Client: Which surface of the target does this nanobody cover?

Consultant: A mostly helical face and the neighbouring N-terminal tail of a PadR family transcriptional regulator from Halobacteria, possibly just one domain of it. All structures and outcomes here are computed, with no experiment behind them.

Client: The target sequence is MATFTGFQRDQLMVIAGLDNPSGQALKEDLEKEYDSEINHGRLYPNLDTLVYSGFVEKGTIDRRTNSHQITEEGRSALTDHLEWEQQYF

The starting nanobody, numbered sequentially rather than by an antibody scheme, is QVQLQESGGGLVQAGGSLRLSCAASGSTFSLNTMGWYRQAPGKQRELLASITSSGRIYYADSVKDRFTISRDNAKNTVYLQINSLKPEDTAVYYCNSLRILHGLRFESYWGQGTQVTVSS

The two are predicted to dock like this:
């Protein structure tokens, strides 16, 4: 048994809050929160893991840019995790 | 516990096709997301395609016009049809089974891999 990483959770949360963001929009939003740079080698493999899991669906904004939408499965998983966290606050 | 066995790899000429299979045992296959990855020597493992238990499919941009993923829950098997093969497709192809648990928890299992070699 394993758990999706905190970085993957943060990616999923930001995707849920933005309107079908590009990878660049996701990166910029996370960099504001982290106050540090996130390179492509960290961003995209972790995003691919969320797509593989079925939590994020890739779409197209244009020929060079993909959009990312949280799925019903992703929202449910994130909600379940937040409920777990909430029992401690 | 899940055991995965890939098959269908081999040597093929450029422009050719192969059908990879991944048979699962010891699990509730129909509840799992199944995925195909590949890894060439000296490179990172890359996700190629996946299919969730609900039938949601993903393809990497590098392969989406040439590869097709499918699953047969009655046979506990996932397939990858790989067409129009190029020498750069040469790699070990791996099957992964992902079972989403509660919240952000999961179980993941890897097959041993099957070699695909594309000659020019």
């Amino acid at each position: 048994m394993a758990t999706f990483t905190g970085f993957q959770r943060d990616q999923l949360m930001v995707i849920a809050g933005l309107d079908n963001p590009s990878g660049q929009a996701l990166k910029e939003d996370l960099e504001k929160e982290y106050d540090s740079e996130i390179n492509h080698g960290r961003l995209y493999p972790n995003l691919d893991t969320l797509v593989y899991s079925g939590f994020v669906e890739k779409g197209t904004i244009d020929r060079r840019t993909n959009s990312h939408q949280i799925t019903e499965e992703g929202r449910s998983a994130l909600t379940d995790h937040l409920e777990w966290e909430q029992q401690y606050f | 516990q899940v055991q995965l066995q890939e098959s269908g790899g081999g040597l093929v000429q450029a422009g050719g096709s192969l059908r990879l299979s991944c048979a699962a045992s010891g699990s509730t296959f129909s509840l799992n997301t199944m995925g195909w990855y590949r890894q060439a020597p000296g490179k990172q493992r890359e996700l190629l395609a996946s299919i969730t238990s609900s039938g949601r499919i993903y393809y990497a941009d590098s392969v989406k016009d040439r590869f097709t993923i499918s699953r047969d829950n009655a046979k506990n098997t996932v397939y990858l049809q790989i067409n129009s093969l190029k020498p750069e497709d040469t790699a070990v192809y791996y099957c992964n089974s992902l079972r989403i648990l509660h919240g952000l928890r999961f179980e993941s299992y890897w097959g041993q891999g099957t070699q695909v070699t594309v000659s020019s």

Binder T52 in CDR2 grazes target G54, and G103 in CDR3 grazes target A77, D80 and H81. After T52F/G103F, how well does it bind?

Consultant: Probably far less well, and no reliable pose emerges. The rings may be too bulky for such close approaches.

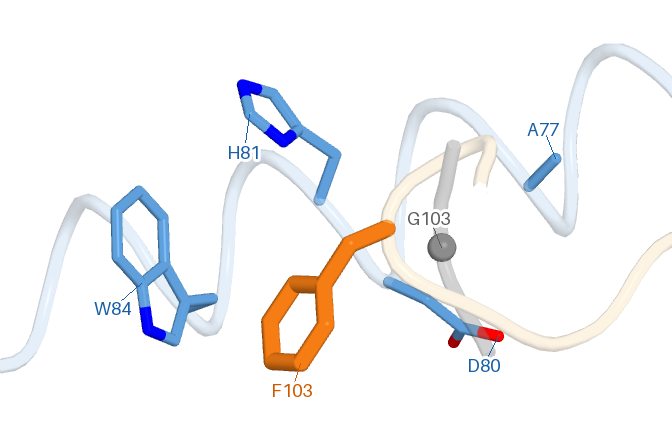
G103F overlaid on the earlier pose near target A77, D80, H81 and W84, with old side chains gray, new ones orange and target residues blue. These views use one predicted model apiece and draw its polar contacts as dashes; some don't hold up in repeat predictions, and the text doesn't count them.

Client: CDR3's L98 rests against target Y52 and S53. Is L98F/G103T a weaker or stronger partner?

Consultant: Much weaker, it appears, with no dependable pose. Phenylalanine may crowd the tyrosine, or the loop may need glycine's flexibility.

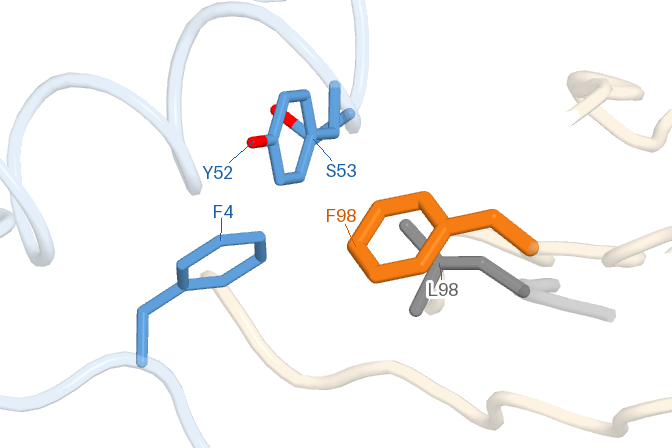
L98F near target F4, Y52 and S53.

Client: CDR2's R56 forms salt bridges with target E57 and E73 and touches T71. What is expected of R56S/L98N?

Consultant: Binding is likely much impaired, and the placement is uncertain. Losing both a complementary charge and a hydrophobic contact could explain it.

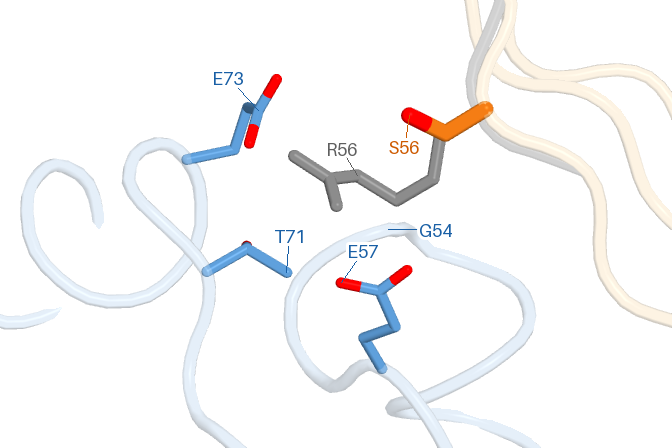
R56S overlaid on the earlier pose near target G54, E57, T71 and E73.

Client: CDR1's G35 hydrogen-bonds through its backbone to target Y52, which CDR3's S97 brushes. Should I expect G35W/S97D to boost binding?

Consultant: No, expect a steep decline, without a convincing pose. Tryptophan may fill the space the tyrosine needs.

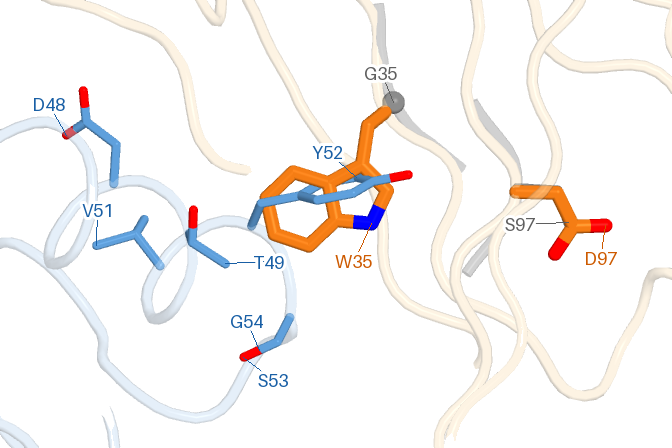
G35W/S97D overlaid on the earlier pose around target V51, Y52 and S53.

Client: CDR1's N32 has no steady contact, while CDR3's I100 lies against target F4 and F55. Is weaker binding predicted for N32L/I100N?

Consultant: No, better binding is predicted, so this becomes the working design. N100 still touches target F55 and adds hydrogen bonds to E73 and the S53 backbone. An amide seems to suit this partly polar spot, though L32, still without steady contact, could help indirectly.

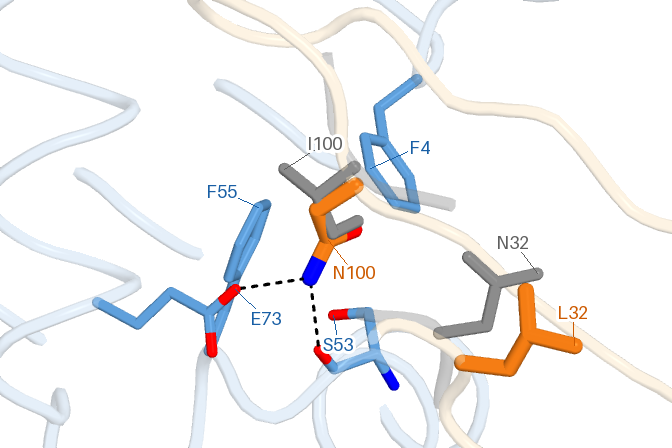
N32L/I100N, with target F4, S53, F55 and E73.

Client: CDR3's L104 sits against target F4, R9, A77 and H81, with a backbone hydrogen bond to F4. How does the binder fare after S97F/L104W?

Consultant: Probably far worse than the working design. W104 keeps that bond, adds others to the target's F4 and T5 backbone, and reaches L12 and F55. It leaves target H81, however, and binder H102 loses target D80. F97 only skims the target. The larger residues may displace the loop.

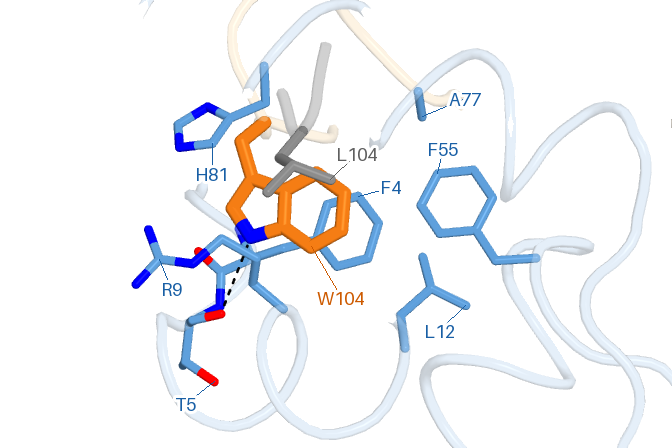
L104W among target F4, T5, R9, L12, F55, A77 and H81.

Client: Returning to binder T52 and L104, is T52S/L104I weaker or stronger?

Consultant: Much weaker, it appears. I104 keeps target F4 and H81 and gains T3, but loses R9 and A77. S52 has no steady contact, and binder R56 loses its bridge to target E57. Leucine's particular shape may matter.

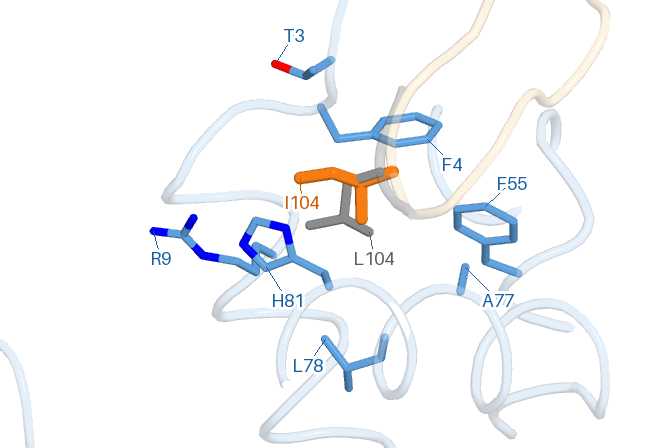
L104I near target T3, F4, R9, A77 and H81.

Client: What is expected of L98Y/L104F, replacing the leucines against target Y52 and F4?

Consultant: Binding is likely greatly impaired, with no trustworthy pose. Flat rings may fit poorly where leucines nestle.

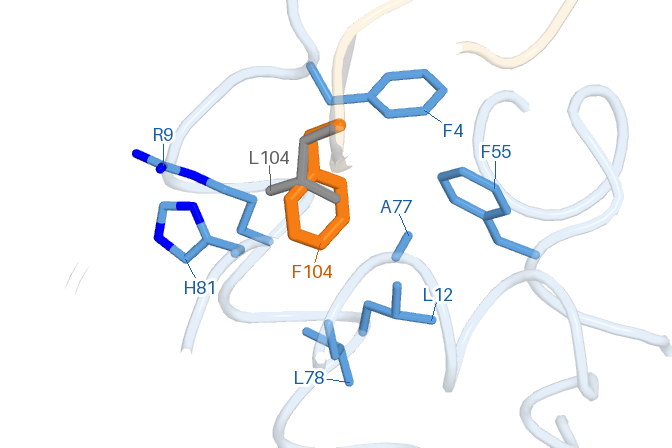
L104F near target F4, R9, A77 and H81.

Client: In CDR3, H102 touches target D80, and R105 skims target M1, A2 and T3. Should H102D/R105E boost binding?

Consultant: No, expect a decline. D102 has no steady contact, and E105 still only skims the tail. Target D80 plausibly repels the new aspartate.

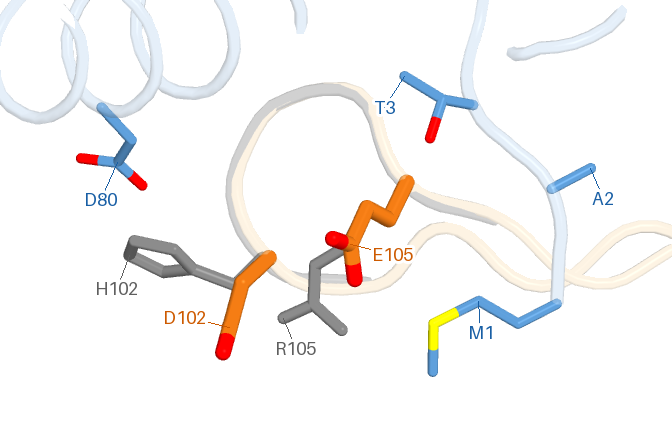
H102D/R105E near target M1, A2, T3 and D80.

Client: Binder G103 now also grazes target F55, beside L104's contact with F4. Is weaker binding expected from G103I/L104E?

Consultant: Yes, much weaker binding is predicted, and no pose is convincing. Glutamate may be costly to bury there, and isoleucine may strain the loop.

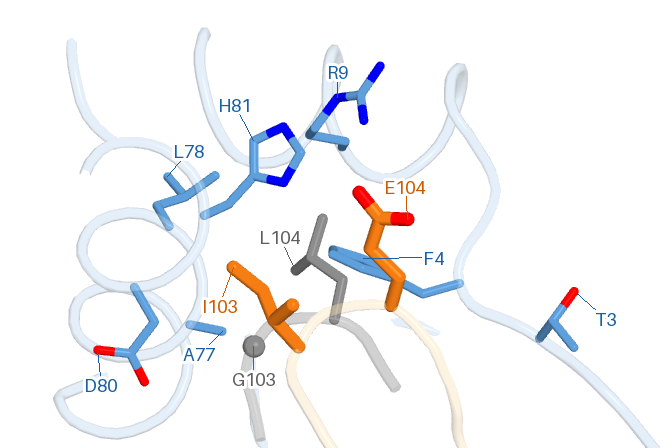
G103I/L104E near target F4, R9, A77, D80 and H81.

Client: CDR2's S50 lies against target Y52, which binder S97 brushes. After S50R/S97D, how well does it bind?

Consultant: Probably far less well, with no settled placement. Both bring charge near the tyrosine, and arginine may simply not fit.

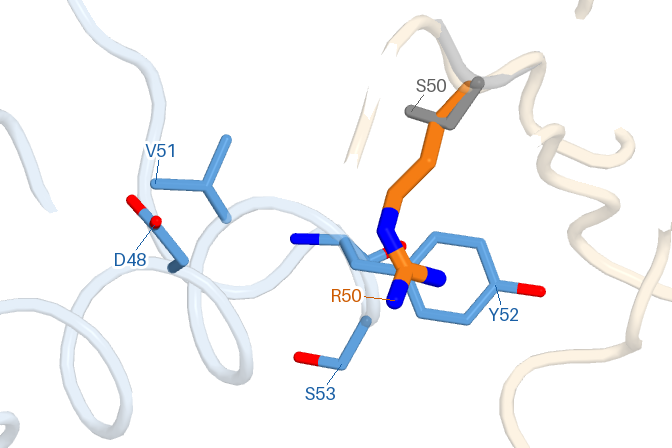
S50R overlaid on the earlier pose near target D48, V51, Y52 and S53.

Client: Binder G35 bonds to target Y52. CDR3's F106 covers target A2, T3 and F4, pairing backbones with A2. Is G35A/F106R weaker or stronger?

Consultant: Much weaker, it appears, and the pose is uncertain. Even a methyl may crowd the tyrosine, or the tail may need the aromatic ring.

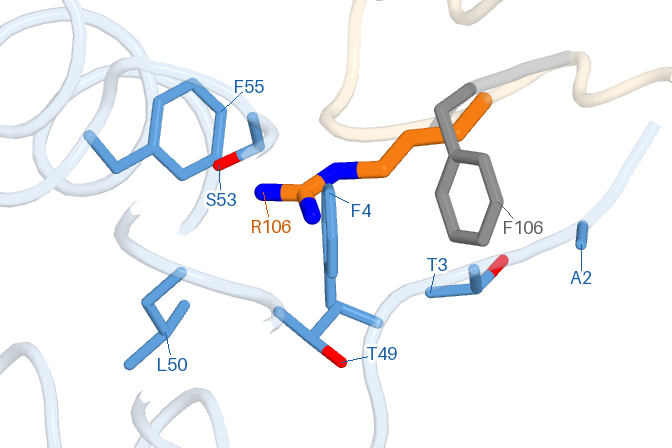
F106R overlaid on the earlier pose near target A2, T3 and F4.

Client: R56 now bridges only to target E57, and CDR2's Y58 leans on target V51 and K58. What is the outlook for R56K/Y58N?

Consultant: Improved binding is predicted, and both changes carry forward. K56 only brushes target E57, N58 keeps V51, and binder Y59 gains a backbone hydrogen bond to target K58. Smaller side chains may let the backbones approach, though neither change can be credited alone.

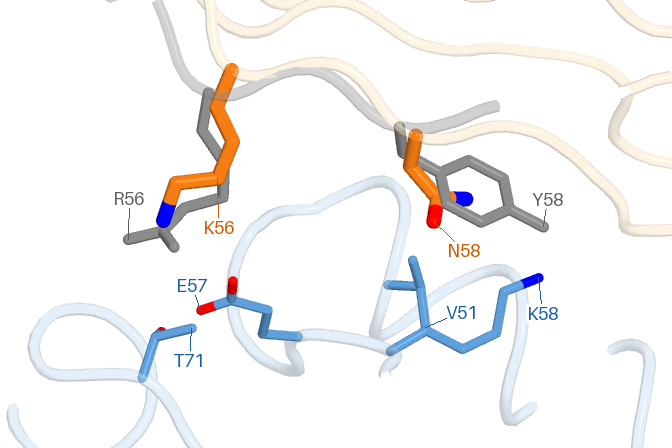
R56K/Y58N near target V51, E57, K58 and T71.

Client: CDR1's T33 touches target Y52, and binder R105 still skims the tail. Should I expect T33P/R105K to boost binding?

Consultant: Yes, a boost is likely, and both join the working design. P33 stays against target Y52, and K105 settles on M1. Binder N58 now hydrogen-bonds to target D48 and K58, while the bonds from binder Y59 to target K58 and binder D61 to target N66 disappear. Proline may stiffen CDR1, but the contacts leave the cause open.

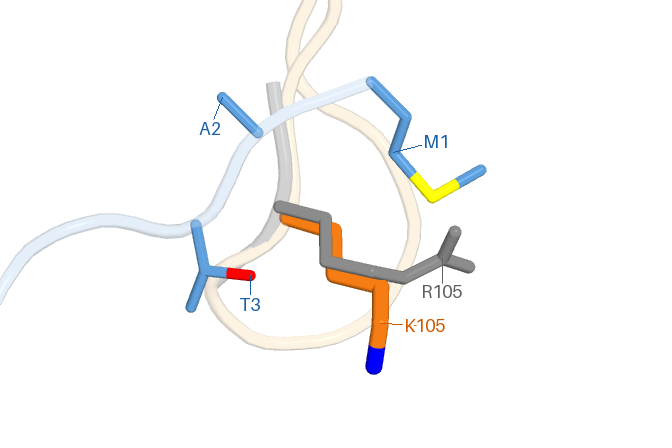
R105K beside target M1, A2 and T3.

Client: With binder S50 on target Y52 and K105 on target M1, is weaker binding predicted for S50M/K105Y?

Consultant: Yes, far weaker binding is expected, with no reliable pose. Methionine may crowd target Y52, and the new tyrosine's role is unclear.

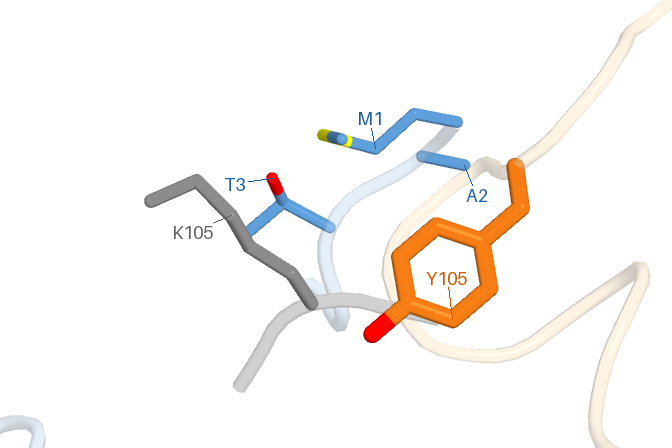
K105Y overlaid on the earlier pose near target M1, A2 and T3.

Client: Binder S50 and L98 both flank target Y52. How is binding after S50L/L98F?

Consultant: Probably much poorer, without a credible pose. Added bulk may squeeze out the tyrosine despite compatible hydrophobic chemistry.

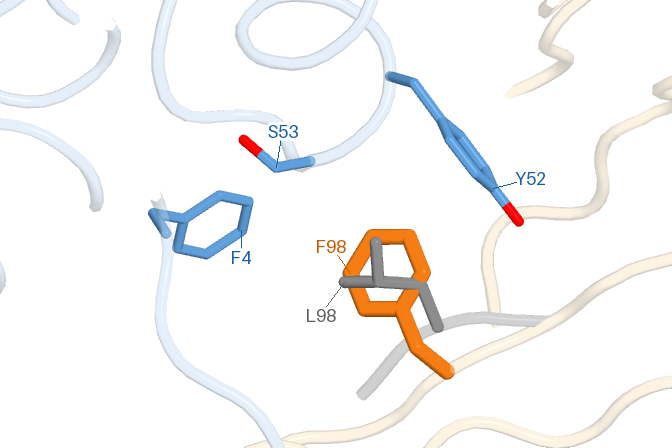
L98F overlaid on the earlier pose near target F4, Y52 and S53.

Client: Is S50D/L104E, at the contacts with target Y52 and F4, weaker or stronger?

Consultant: Far weaker, it appears, with no secure placement. Burying acids against aromatic rings is probably costly, and aspartate also outgrows serine.

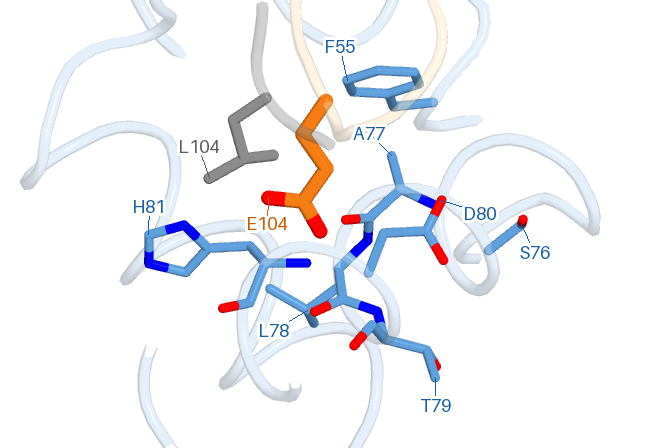
L104E overlaid on the earlier pose near target F55, A77, D80 and H81.

Client: Which design is best overall?

Consultant: N32L/T33P/R56K/Y58N/I100N/R105K, with a confidently modelled interface and far better predicted binding than the start.

Its sequence is QVQLQESGGGLVQAGGSLRLSCAASGSTFSLLPMGWYRQAPGKQRELLASITSSGKINYADSVKDRFTISRDNAKNTVYLQINSLKPEDTAVYYCNSLRNLHGLKFESYWGQGTQVTVSS

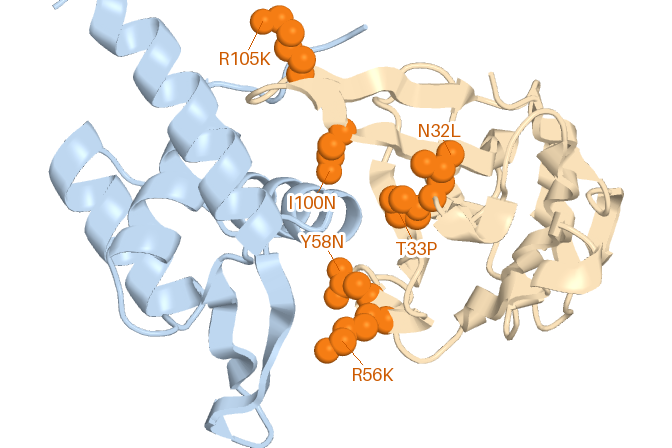
The whole final complex, target pale blue and binder pale orange, with changed side chains as orange spheres.

Client: What does this target want from a binder?

Consultant: The predictions favor a snug cradle for target Y52. Binder P33, Y37, L47 and L98 supply ring or hydrophobic surfaces, G35 and N96 supply hydrogen bonds, and G35 and S50 stay small. Along the target's tail, they favor leucine at 104 and phenylalanine at 106, pairing backbones with target F4 and A2, with L101 and K105 on target M1.

At the edges they favor polar partners: binder N100 for target S53 and E73, N58 for target D48 and K58, and K56, which ends up forming a salt bridge with target E57.

They disfavor extra bulk or charge around target Y52, replacing binder L98, G103 or L104, and an acid facing target D80. Since the changes all come in pairs, each single-position preference remains an inference.